# An antibody Fv against a Ruania SRPBCC domain-containing protein

The surface covered by this Fv centers on an acidic helix near the C-terminus of the target, an SRPBCC domain-containing protein from Ruania. Around that helix lie a proline-rich tail, the edge of a sheet and a short helix with its flanking loops. All structures and binding changes described here came from computation rather than experiment.

Target sequence: MSDIEVTVPLAADAAHAFSVYVAGLWWPPAWSEDPERFERLVLQPRVGGRVLARYTGGREDDWGEVLDYQPGRRLQHTYAHASGVPSLITAEFVDRDEGGSDLHFRHGGWTAENDQDRPMAAVWADQLDVFAEMSERDPRPPRTPPD

Starting Fv: VH: QVQLQQSGAELVKPGASVKLSCKASGYNFTSSFHYWVKQRPGQGLEWIGEIYPHLEITNFNEKFKSKATLTVDKSSSTAYMQLSSLTSEDSAVYYCTRGFRRDYWGQGTLVTVSA VL: DIQMTQSPASLSVSVGETVTITCRASENVRRALAWYQQKQGKSPQLLVYAASFLKDGVPSRFSGSGSGTQYSLKINSLQSEDFGSYYCQHSYSVPLTFGGGTKLEIK

In silico complex, binder last:
């Protein structure tokens, strides 16, 4: 099972793009248990931090664990599936010499047990374009305390 | 395939309201930005505002904040713009478009405000 | 609001020529800058996003460049289908204003 890999060119620099990415407002609500109430993905900003789905009204579901957290550069975390075998998401942000940055996105960790949960690359490309649009804006996304 | 199908032309009287529709297909409507843009005859483009259907997040050009109301129906993947208290200055073609990078524009809806 | 000053307002050129259209923002827009083409009677179409990246399917004779407050769209070896109007738009802050447009006409 091959990794899904998407490269997304961004107008924003890596530091800003990373901050928008980890704010989690761009995450697809359809991938949650309650899309109508899904509010954001929450990533606790440290190795061993939790990956949480936060819903309106304060409910949270635990979706995984942060494995690497380098502000402005790199995030890696697990992602839970119904099969009980998690996949792995890696987001790496690299400044371009001429300005802006690139996001190198990878969704891997696919096995025979969780392969039915593997999305098409085009699904990620579309959703990461939503992230890219959000990252172009004035950098005043809501500041959410990490816990 | 991606499509944005806008409602048909409107001929309306001053002071009335009109509700324009923009039906989307072929992409994730709920998790995409949708813009509305005005173009008067022979003139340039004006950005009216946007809606992100998930949680109905909206932002407006201040010029249009009291003129336009943006809503969606997620079950039918349709965006709406209501224009109120119409005047001759509101006579224009109105476009809906999804977020840029992979943008598509609807075909436009002509609104003519005539006594 | 960030104002986008686009120049020239109109330009008469022949097929095969190279043209450059410029867009100046009243504030730094951080390369959050797009270019659109609009042919008479049609909807606008995206050409360039993030200042310099071509939308899929756009011919390579189009290129965008710039940073900060100064941006340009260049069309090499103009083709007959390239006549129409061109607009820049920033996406940095609400409102996402357009430039005034450039009408490109056949000489």
């Amino acid at each position: 099972m091959s990794d899904i890999e998407v490269t997304v060119p961004l107008a924003a620099d890596a530091a800003h793009a990373f901050s928008v990415y980890v704010a989690g407002l761009w995450w697809p609500p359809a991938w949650s248990e309650d899309p109508e109430r899904f509010e954001r993905l929450v990533l606790q900003p440290r190795v061993g931090g939790r990956v949480l789905a936060r819903y309106t009204g304060g409910r949270e579901d635990d979706w995984g664990e942060v494995l690497d957290y380098q502000p402005g550069r790199r995030l890696q975390h697990t992602y839970a599936h119904a099969s009980g075998v998690p996949s792995l998401i890696t987001a790496e942000f690299v400044d371009r010499d001429e300005g802006g940055s690139d996001l190198h996105f990878r969704h891997g960790g696919w096995t025979a047990e969780n392969d039915q949960d593997r999305p098409m690359a085009a699904v990620w490309a579309d959703q990461l374009d939503v992230f890219a649009e959000m990252s172009e804006r004035d950098p005043r996304p809501p500041r959410t305390p990490p816990d | 395939q991606v499509q944005l199908q806008q409602s048909g032309a409107e001929l309306v009287k001053p002071g009335a309201s009109v509700k324009l529709s923009c039906k989307a297909s072929g992409y994730n409507f709920t998790s995409s930005f949708h813009y509305w843009v005005k173009q008067r005859p022979g003139q340039g483009l004006e950005w009216i505002g946007e809606i992100y259907p998930h949680l109905e997040i909206t932002n407006f050009n201040e010029k249009f904040k009291s003129k336009a109301t943006l809503t969606v129906d997620k079950s039918s993947s349709t965006a709406y713009m209501q224009l109120s208290s119409l005047t001759s200055e509101d006579s224009a073609v109105y476009y809906c478009t999804r977020g840029f990078r992979r943008d598509y524009w609807g075909q436009g809806t002509l609104v003519t405000v005539s006594a | 609001d960030i104002q986008m000053t686009q120049s020239p307002a109109s330009l008469s050129v022949s097929v095969g020529e190279t043209v450059t259209i410029t867009c100046r923002a009243s504030e730094n827009v951080r390369r959050a800058l797009a270019w659109y083409q609009q042919k008479q009677g049609k909807s606008p179409q995206l050409l360039v996003y993030a200042a310099s990246f071509l939308k899929d399917g756009v011919p390579s004779r189009f290129s965008g460049s710039g940073s900060g407050t100064q941006y340009s769209l260049k069309i090499n070896s103009l083709q007959s289908e390239d006549f129409g109007s061109y607009y820049c738009q920033h996406s940095y802050s609400v409102p996402l204003t357009f430039g005034g447009g450039t009408k490109l006409e056949i000489k």

Numbering runs sequentially along each chain, without an antibody numbering scheme. Binder residues are marked VH or VL, and unmarked residues belong to the target. Each design was compared with the parent sequence, meaning the best one up to that point.

## The acidic helix and its neighboring loop

The first design combined VH Phe33 to Ser (CDR-H1), VH Phe100 to His (CDR-H3) and VL Leu96 to Tyr (CDR-L3), and its predicted affinity was lower. VH Phe33 had rested against Glu133 and Met134, whereas serine offered only a hydrogen bond to Glu133. Histidine largely gave up the contact of VH Phe100 with Glu133, and tyrosine added a hydrogen bond to the existing contact with Arg137. The new polar bonds may not have repaid the lost nonpolar cover.

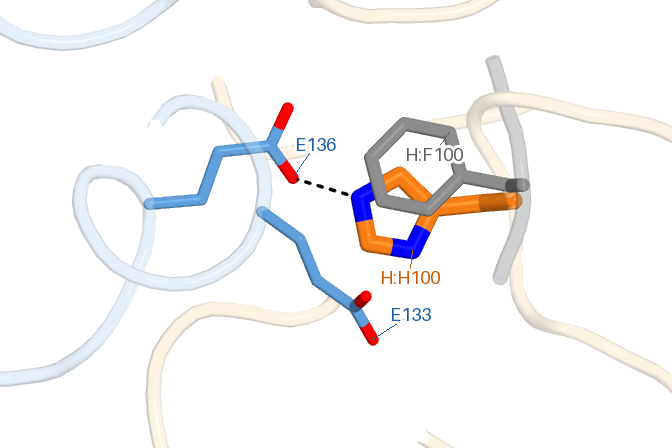
VH Phe100 to His beside Glu133 and Glu136, with the old side chain in gray, the new one in orange and target residues in blue. The close-ups each come from a single predicted structure, whose polar contacts are dashed; the description keeps to bonds found in a majority of the models.

Changing VL Arg30 to His, VL Phe53 to Trp and VL Tyr92 to Met, one in each VL CDR, was predicted to impair binding greatly. Histidine reached Pro139, and tryptophan kept the phenylalanine's partners, Pro9 and Arg96. Methionine retained a backbone hydrogen bond to Asp138 and contact with Pro139, but lost the ring's packing against Arg137 and Asp138. VH Arg101 also lost its salt bridge to Asp129, so several causes are plausible.

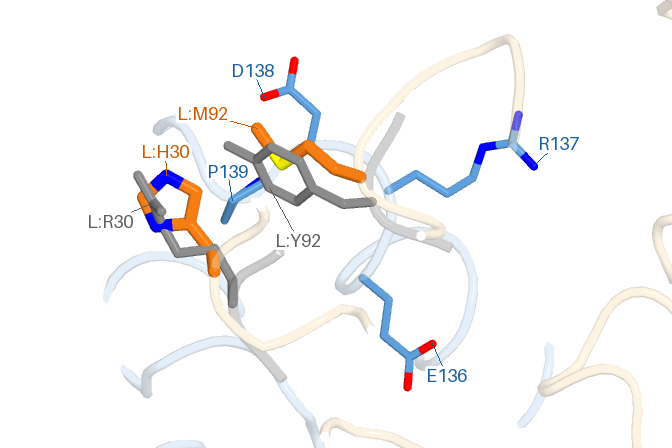
VL Tyr92 to Met and VL Arg30 to His near target residues Glu136 to Pro139.

VH Arg101 to Leu, alone in CDR-H3, scored below the parent sequence. Arginine had formed salt bridges with Asp129 and Glu136, hydrogen-bonded to the Pro9 backbone and lain against Ala132. Leucine merely grazed Asp129, suggesting that this acidic site calls for a long, positively charged side chain.

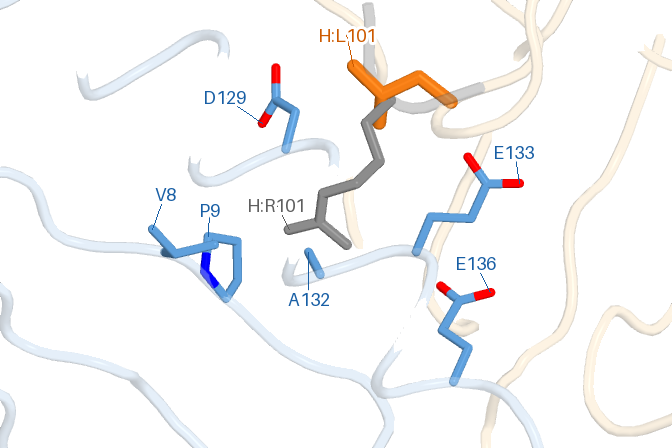
VH Arg101 to Leu with Pro9, Asp129, Ala132 and Glu136.

## CDR-H1 and the middle of the interface

VH Asn28 to Gln in CDR-H1 was computed to be favorable, and it entered the parent sequence. Asparagine had only brushed Gln127, while the longer glutamine came lightly against Ala30 and Trp31 too. Nearby, VH Ser31 gained contact with Pro28, and VH Arg101 met Glu133. A better-seated loop may explain more than the faint direct contacts do.

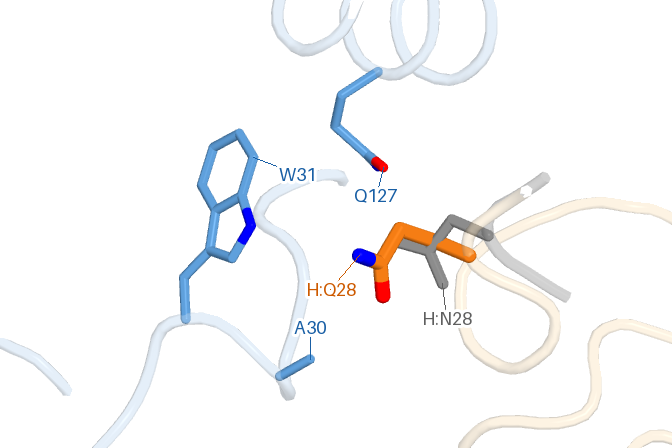
VH Asn28 to Gln near Ala30, Trp31 and Gln127.

Pairing VH Tyr35 to Ser, at the end of CDR-H1, with VH Tyr52 to Phe in CDR-H2 gave a design that ranked lower. VH Tyr35 had just reached Glu133 and Arg137, but serine had no lasting contact. Phenylalanine kept Met134 and added Val130, while VH Ser31 left Pro28. Shortening VH Tyr35 may have opened a gap.

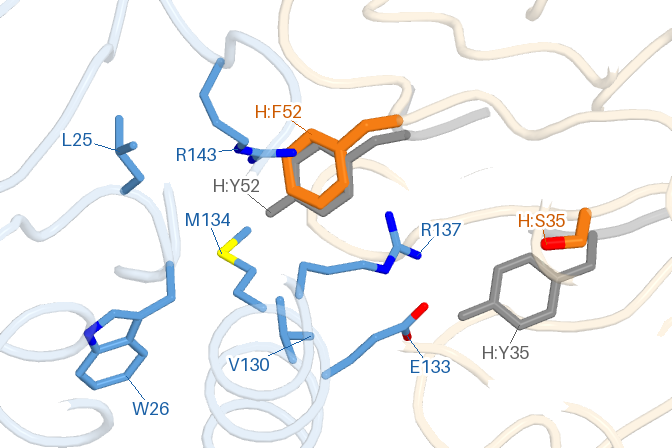
VH Tyr52 to Phe and VH Tyr35 to Ser with Val130, Glu133, Met134 and Arg137.

VH Tyr52 to Phe returned with VL Ser91 to Gly in CDR-L3, and predicted affinity was higher. Both substitutions were carried forward. Phenylalanine stayed against nonpolar Met134, while glycine gave up a hydrogen bond to Glu136 and only skimmed that residue and Arg137. Elsewhere, the VH Ser31 backbone bonded to Gln127 and VH Phe100 settled against Glu133. Removing small polar groups may have allowed a closer fit, but neither substitution was tested alone.

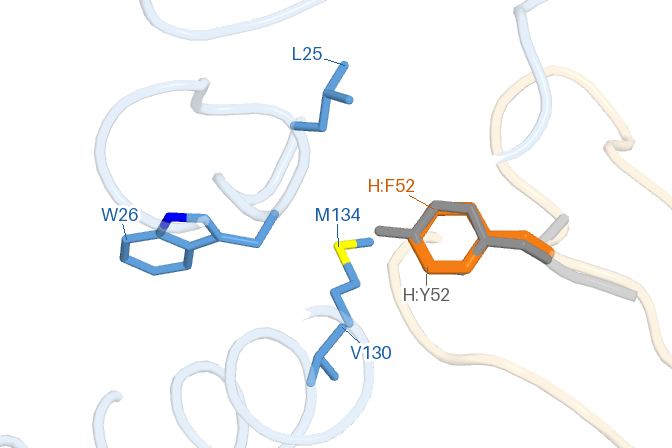
VH Tyr52 to Phe near Val130 and Met134.

The design with VH Tyr35 to Ala and VL Tyr92 to Asn scored far below its parent. By now VH Tyr35 hydrogen-bonded to Glu133 and Arg137, which alanine could not do. Asparagine preserved the backbone bond to Asp138 but lost the ring's contacts with Arg137 and Asp138. New bonds from VL Arg30 to the target backbone apparently did not compensate for losing both tyrosines.

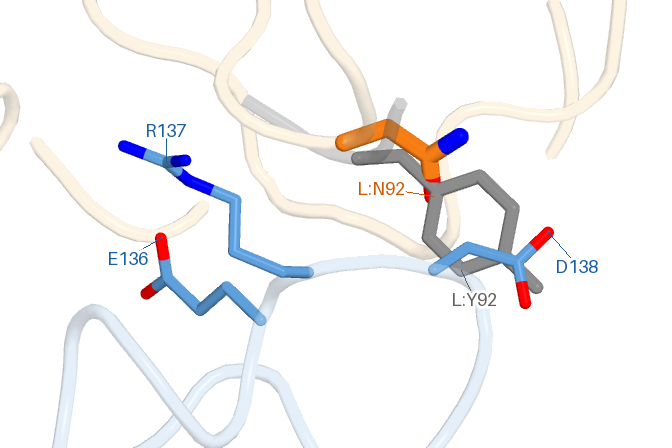
VL Tyr92 to Asn beside Glu136, Arg137 and Asp138.

## Across the VH loops

VH Thr30 to Val, VH Asn59 to Trp and VH Phe100 to Leu, one in each VH CDR, were together predicted to improve binding. All three joined the parent sequence. Neither threonine nor asparagine had held a steady contact, whereas valine met Pro29 and tryptophan lay against Pro142 and Thr144 in the tail. Leucine stayed against Glu133, though a backbone hydrogen bond was lost. Proline rings suit nonpolar partners, so the added coverage is a plausible reason, but the credit cannot be divided.

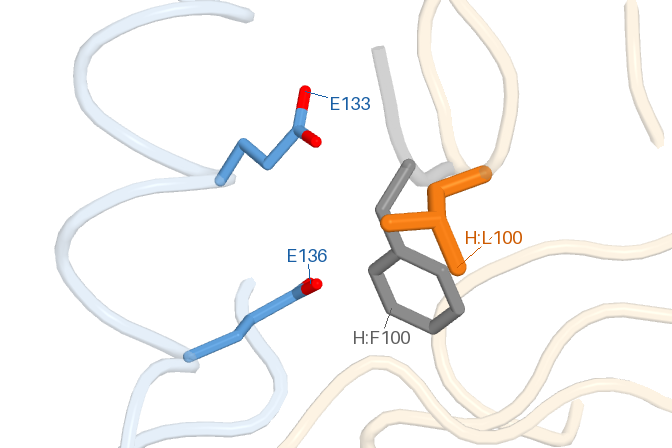
VH Phe100 to Leu beside Glu133 and Glu136.

With VH Arg101 to Val, predicted affinity was much lower. The model could not place this Fv on the target reliably, so its contacts cannot be interpreted. Like leucine, valine lacks the charge and reach with which arginine had engaged Asp129, Glu136 and the Pro9 backbone.

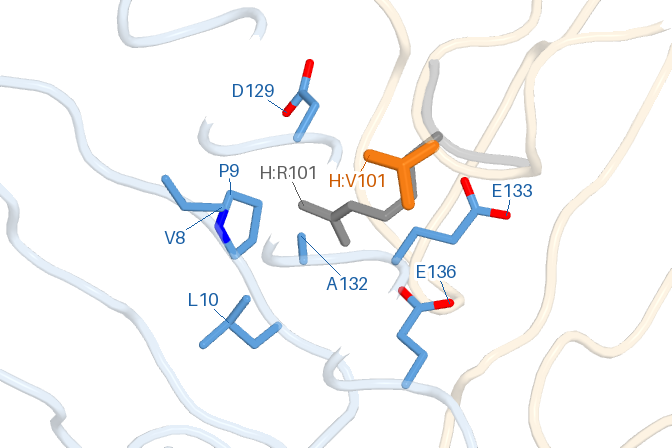
VH Arg101 to Val with Pro9, Asp129, Glu133 and Glu136.

VH Phe33 to Trp with VH Leu55 to Glu (CDR-H2) was computed to be unfavorable. The larger ring covered the same Glu133, Met134 and Arg137. Glutamate traded a nonpolar contact with Leu25 for a salt bridge to Arg143, while VH Gln28 and VH Ser31 lost hold of Gln127. An exposed salt bridge, competing with water, may have been poor compensation.

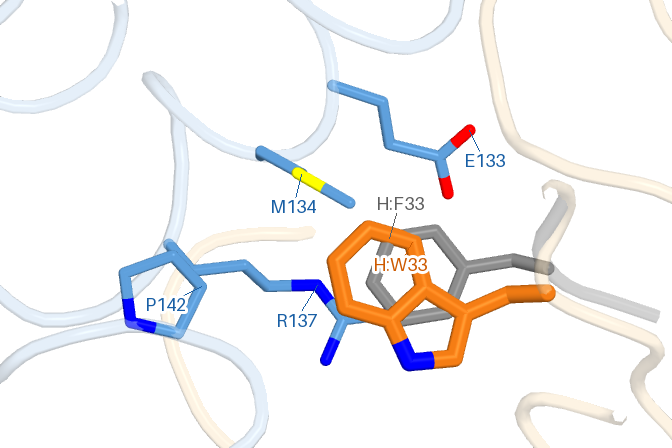
VH Phe33 to Trp with Glu133, Met134, Arg137 and Pro142.

## The sheet edge and CDR-H2

VL Phe53 to Glu in CDR-L2 ranked about level with the parent sequence and was not kept. Glutamate maintained contact with Pro9 and replaced packing against Arg96 with a salt bridge, while VL Tyr49 slipped off Pro9. The gain and the losses may have cancelled.

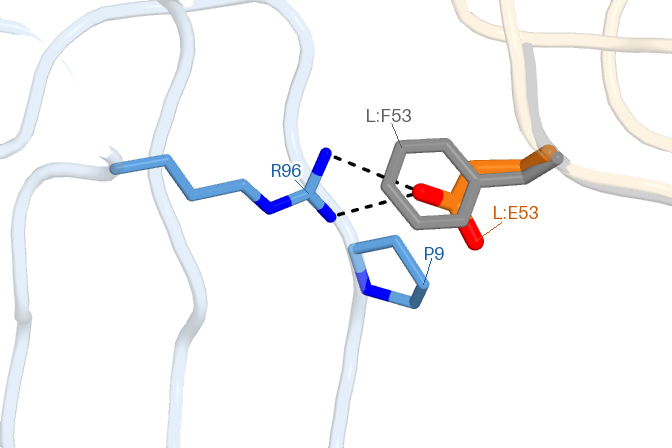
VL Phe53 to Glu beside Pro9 and Arg96.

VH His54 to Lys in CDR-H2 was predicted to impair binding. Histidine had fitted against Pro29, Phe38 and Glu39 while bonding to the Glu39 backbone. Lysine kept Pro29 and hydrogen-bonded to the backbones of Leu25, Trp27 and Glu39, but lost the packing against Phe38 and Glu39. VH Leu55 also left Leu25. A flexible chain probably filled this site less well than a ring.

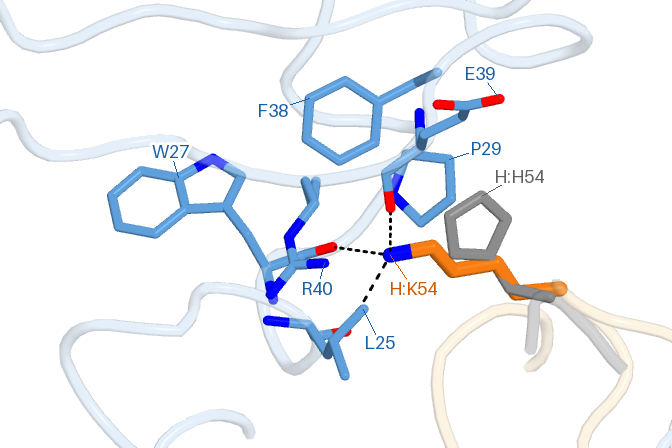
VH His54 to Lys among Leu25, Trp27, Pro29, Phe38 and Glu39.

VH His54 to Phe also ranked lower. It retained all the histidine's packing partners but could not donate the hydrogen bond to Glu39. As with lysine, VH Gln28 lost contact with Gln127. The two results suggest that histidine suits the site by being both flat and polar.

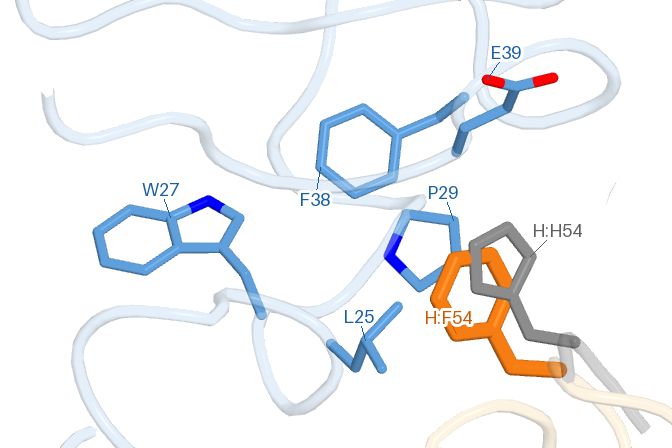
VH His54 to Phe with Pro29, Phe38 and Glu39.

Combining VH Leu55 to Glu with the reversion VL Gly91 to Ser lowered predicted affinity sharply. Glutamate again left Leu25 for Arg143, and serine regained its hydrogen bond to Glu136. Meanwhile, VH Gln28 and VH Val30 came away from Pro28, Gln127 and Pro29. The new polar contacts may have drawn CDR-H1 out of place.

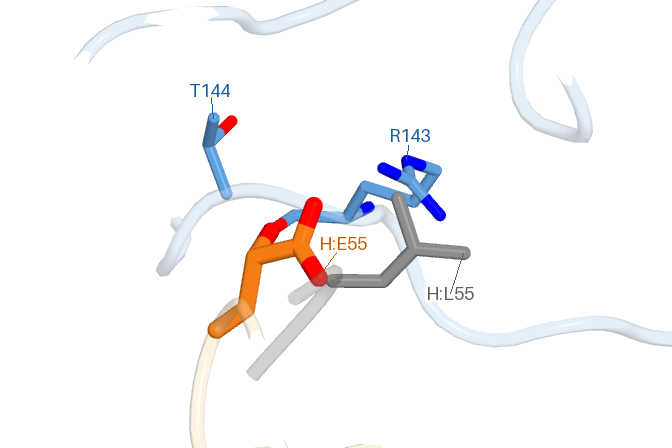
VH Leu55 to Glu near Arg143 and Thr144, with the old binder laid onto the new pose.

## CDR-H3 and the helix face

A design carrying VH Val30 to Ile, VH Arg101 to Asn and VL Arg30 to Lys scored well below the parent sequence. Isoleucine loosened the contact with Pro29, and lysine, like the arginine it replaced, hardly reached Ala11. Asparagine made only glancing contact with the helix, without the salt bridges or the bond to Pro9. Given the leucine and valine results, losing VH Arg101 was probably a major cause.

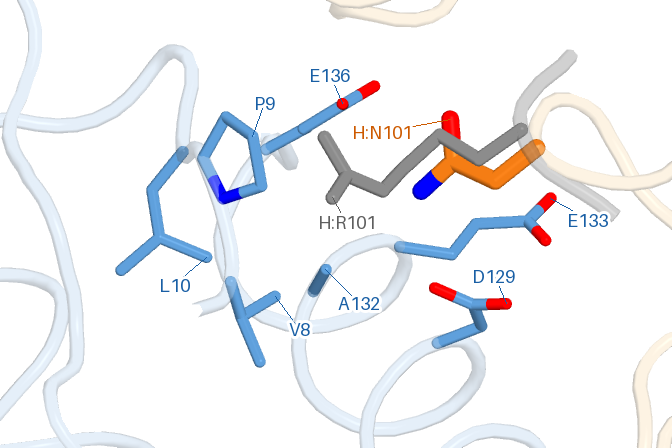
VH Arg101 to Asn with Pro9, Asp129, Ala132, Glu133 and Glu136.

VH Arg98 to Tyr, at the base of CDR-H3, was computed to be strongly unfavorable. Arginine had formed a salt bridge with Asp126, which the neutral tyrosine scarcely contacted. VH Arg102 also lost contact with Val130, so the substitution may have disturbed the loop as well as removing a charge.

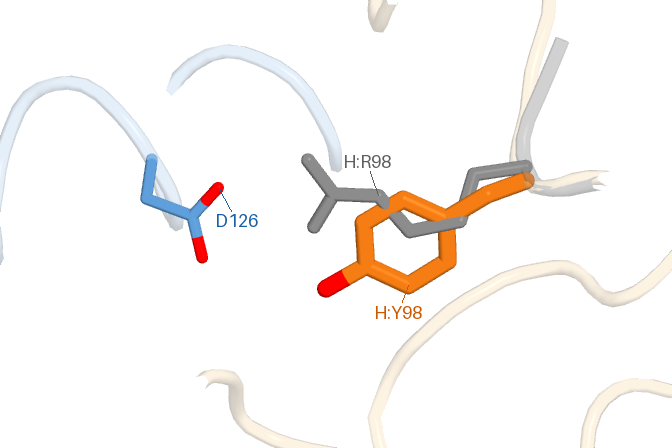
VH Arg98 to Tyr beside Asp126.

## What the target surface asks of a binder

The best design overall carried VH Asn28 to Gln, Thr30 to Val, Tyr52 to Phe, Asn59 to Trp and Phe100 to Leu, together with VL Ser91 to Gly. It ranked far higher than the starting Fv in predicted binding, and its interface was modelled with confidence.

Final Fv: VH: QVQLQQSGAELVKPGASVKLSCKASGYQFVSSFHYWVKQRPGQGLEWIGEIFPHLEITWFNEKFKSKATLTVDKSSSTAYMQLSSLTSEDSAVYYCTRGLRRDYWGQGTLVTVSA VL: DIQMTQSPASLSVSVGETVTITCRASENVRRALAWYQQKQGKSPQLLVYAASFLKDGVPSRFSGSGSGTQYSLKINSLQSEDFGSYYCQHGYSVPLTFGGGTKLEIK

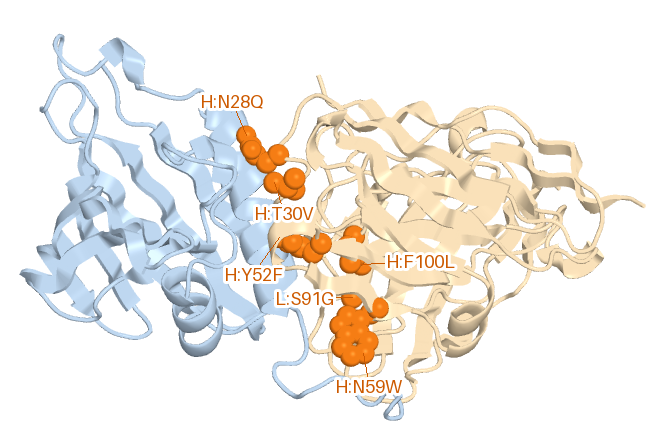
The whole final complex, with the target in pale blue, the binder in pale orange and side chains that differ from the start as orange spheres.

The predictions favor long, positive side chains against the acidic helix: VH Arg98 for Asp126, and VH Arg101 for Asp129 and Glu136. They also favor VH His54, whose ring can both pack and hydrogen-bond near Phe38 and Glu39. Glutamine is preferred to asparagine at VH 28. These positions have the clearest support, because each was changed alone.

Combined substitutions suggest keeping VH Phe33, VH Tyr35 and VL Tyr92 over the stretch from Glu133 to Asp138. They also point to nonpolar partners for the surrounding surface, namely VH Val30 at Pro29, VH Phe52 at Met134, VH Leu55 at Leu25 and VH Trp59 at Pro142, with glycine at VL 91. VL 53 accepted either phenylalanine or glutamate.

The predictions argue against neutralizing VH Arg98 or VH Arg101, shrinking the central aromatic residues, or giving up nonpolar contact simply to add a hydrogen bond or salt bridge.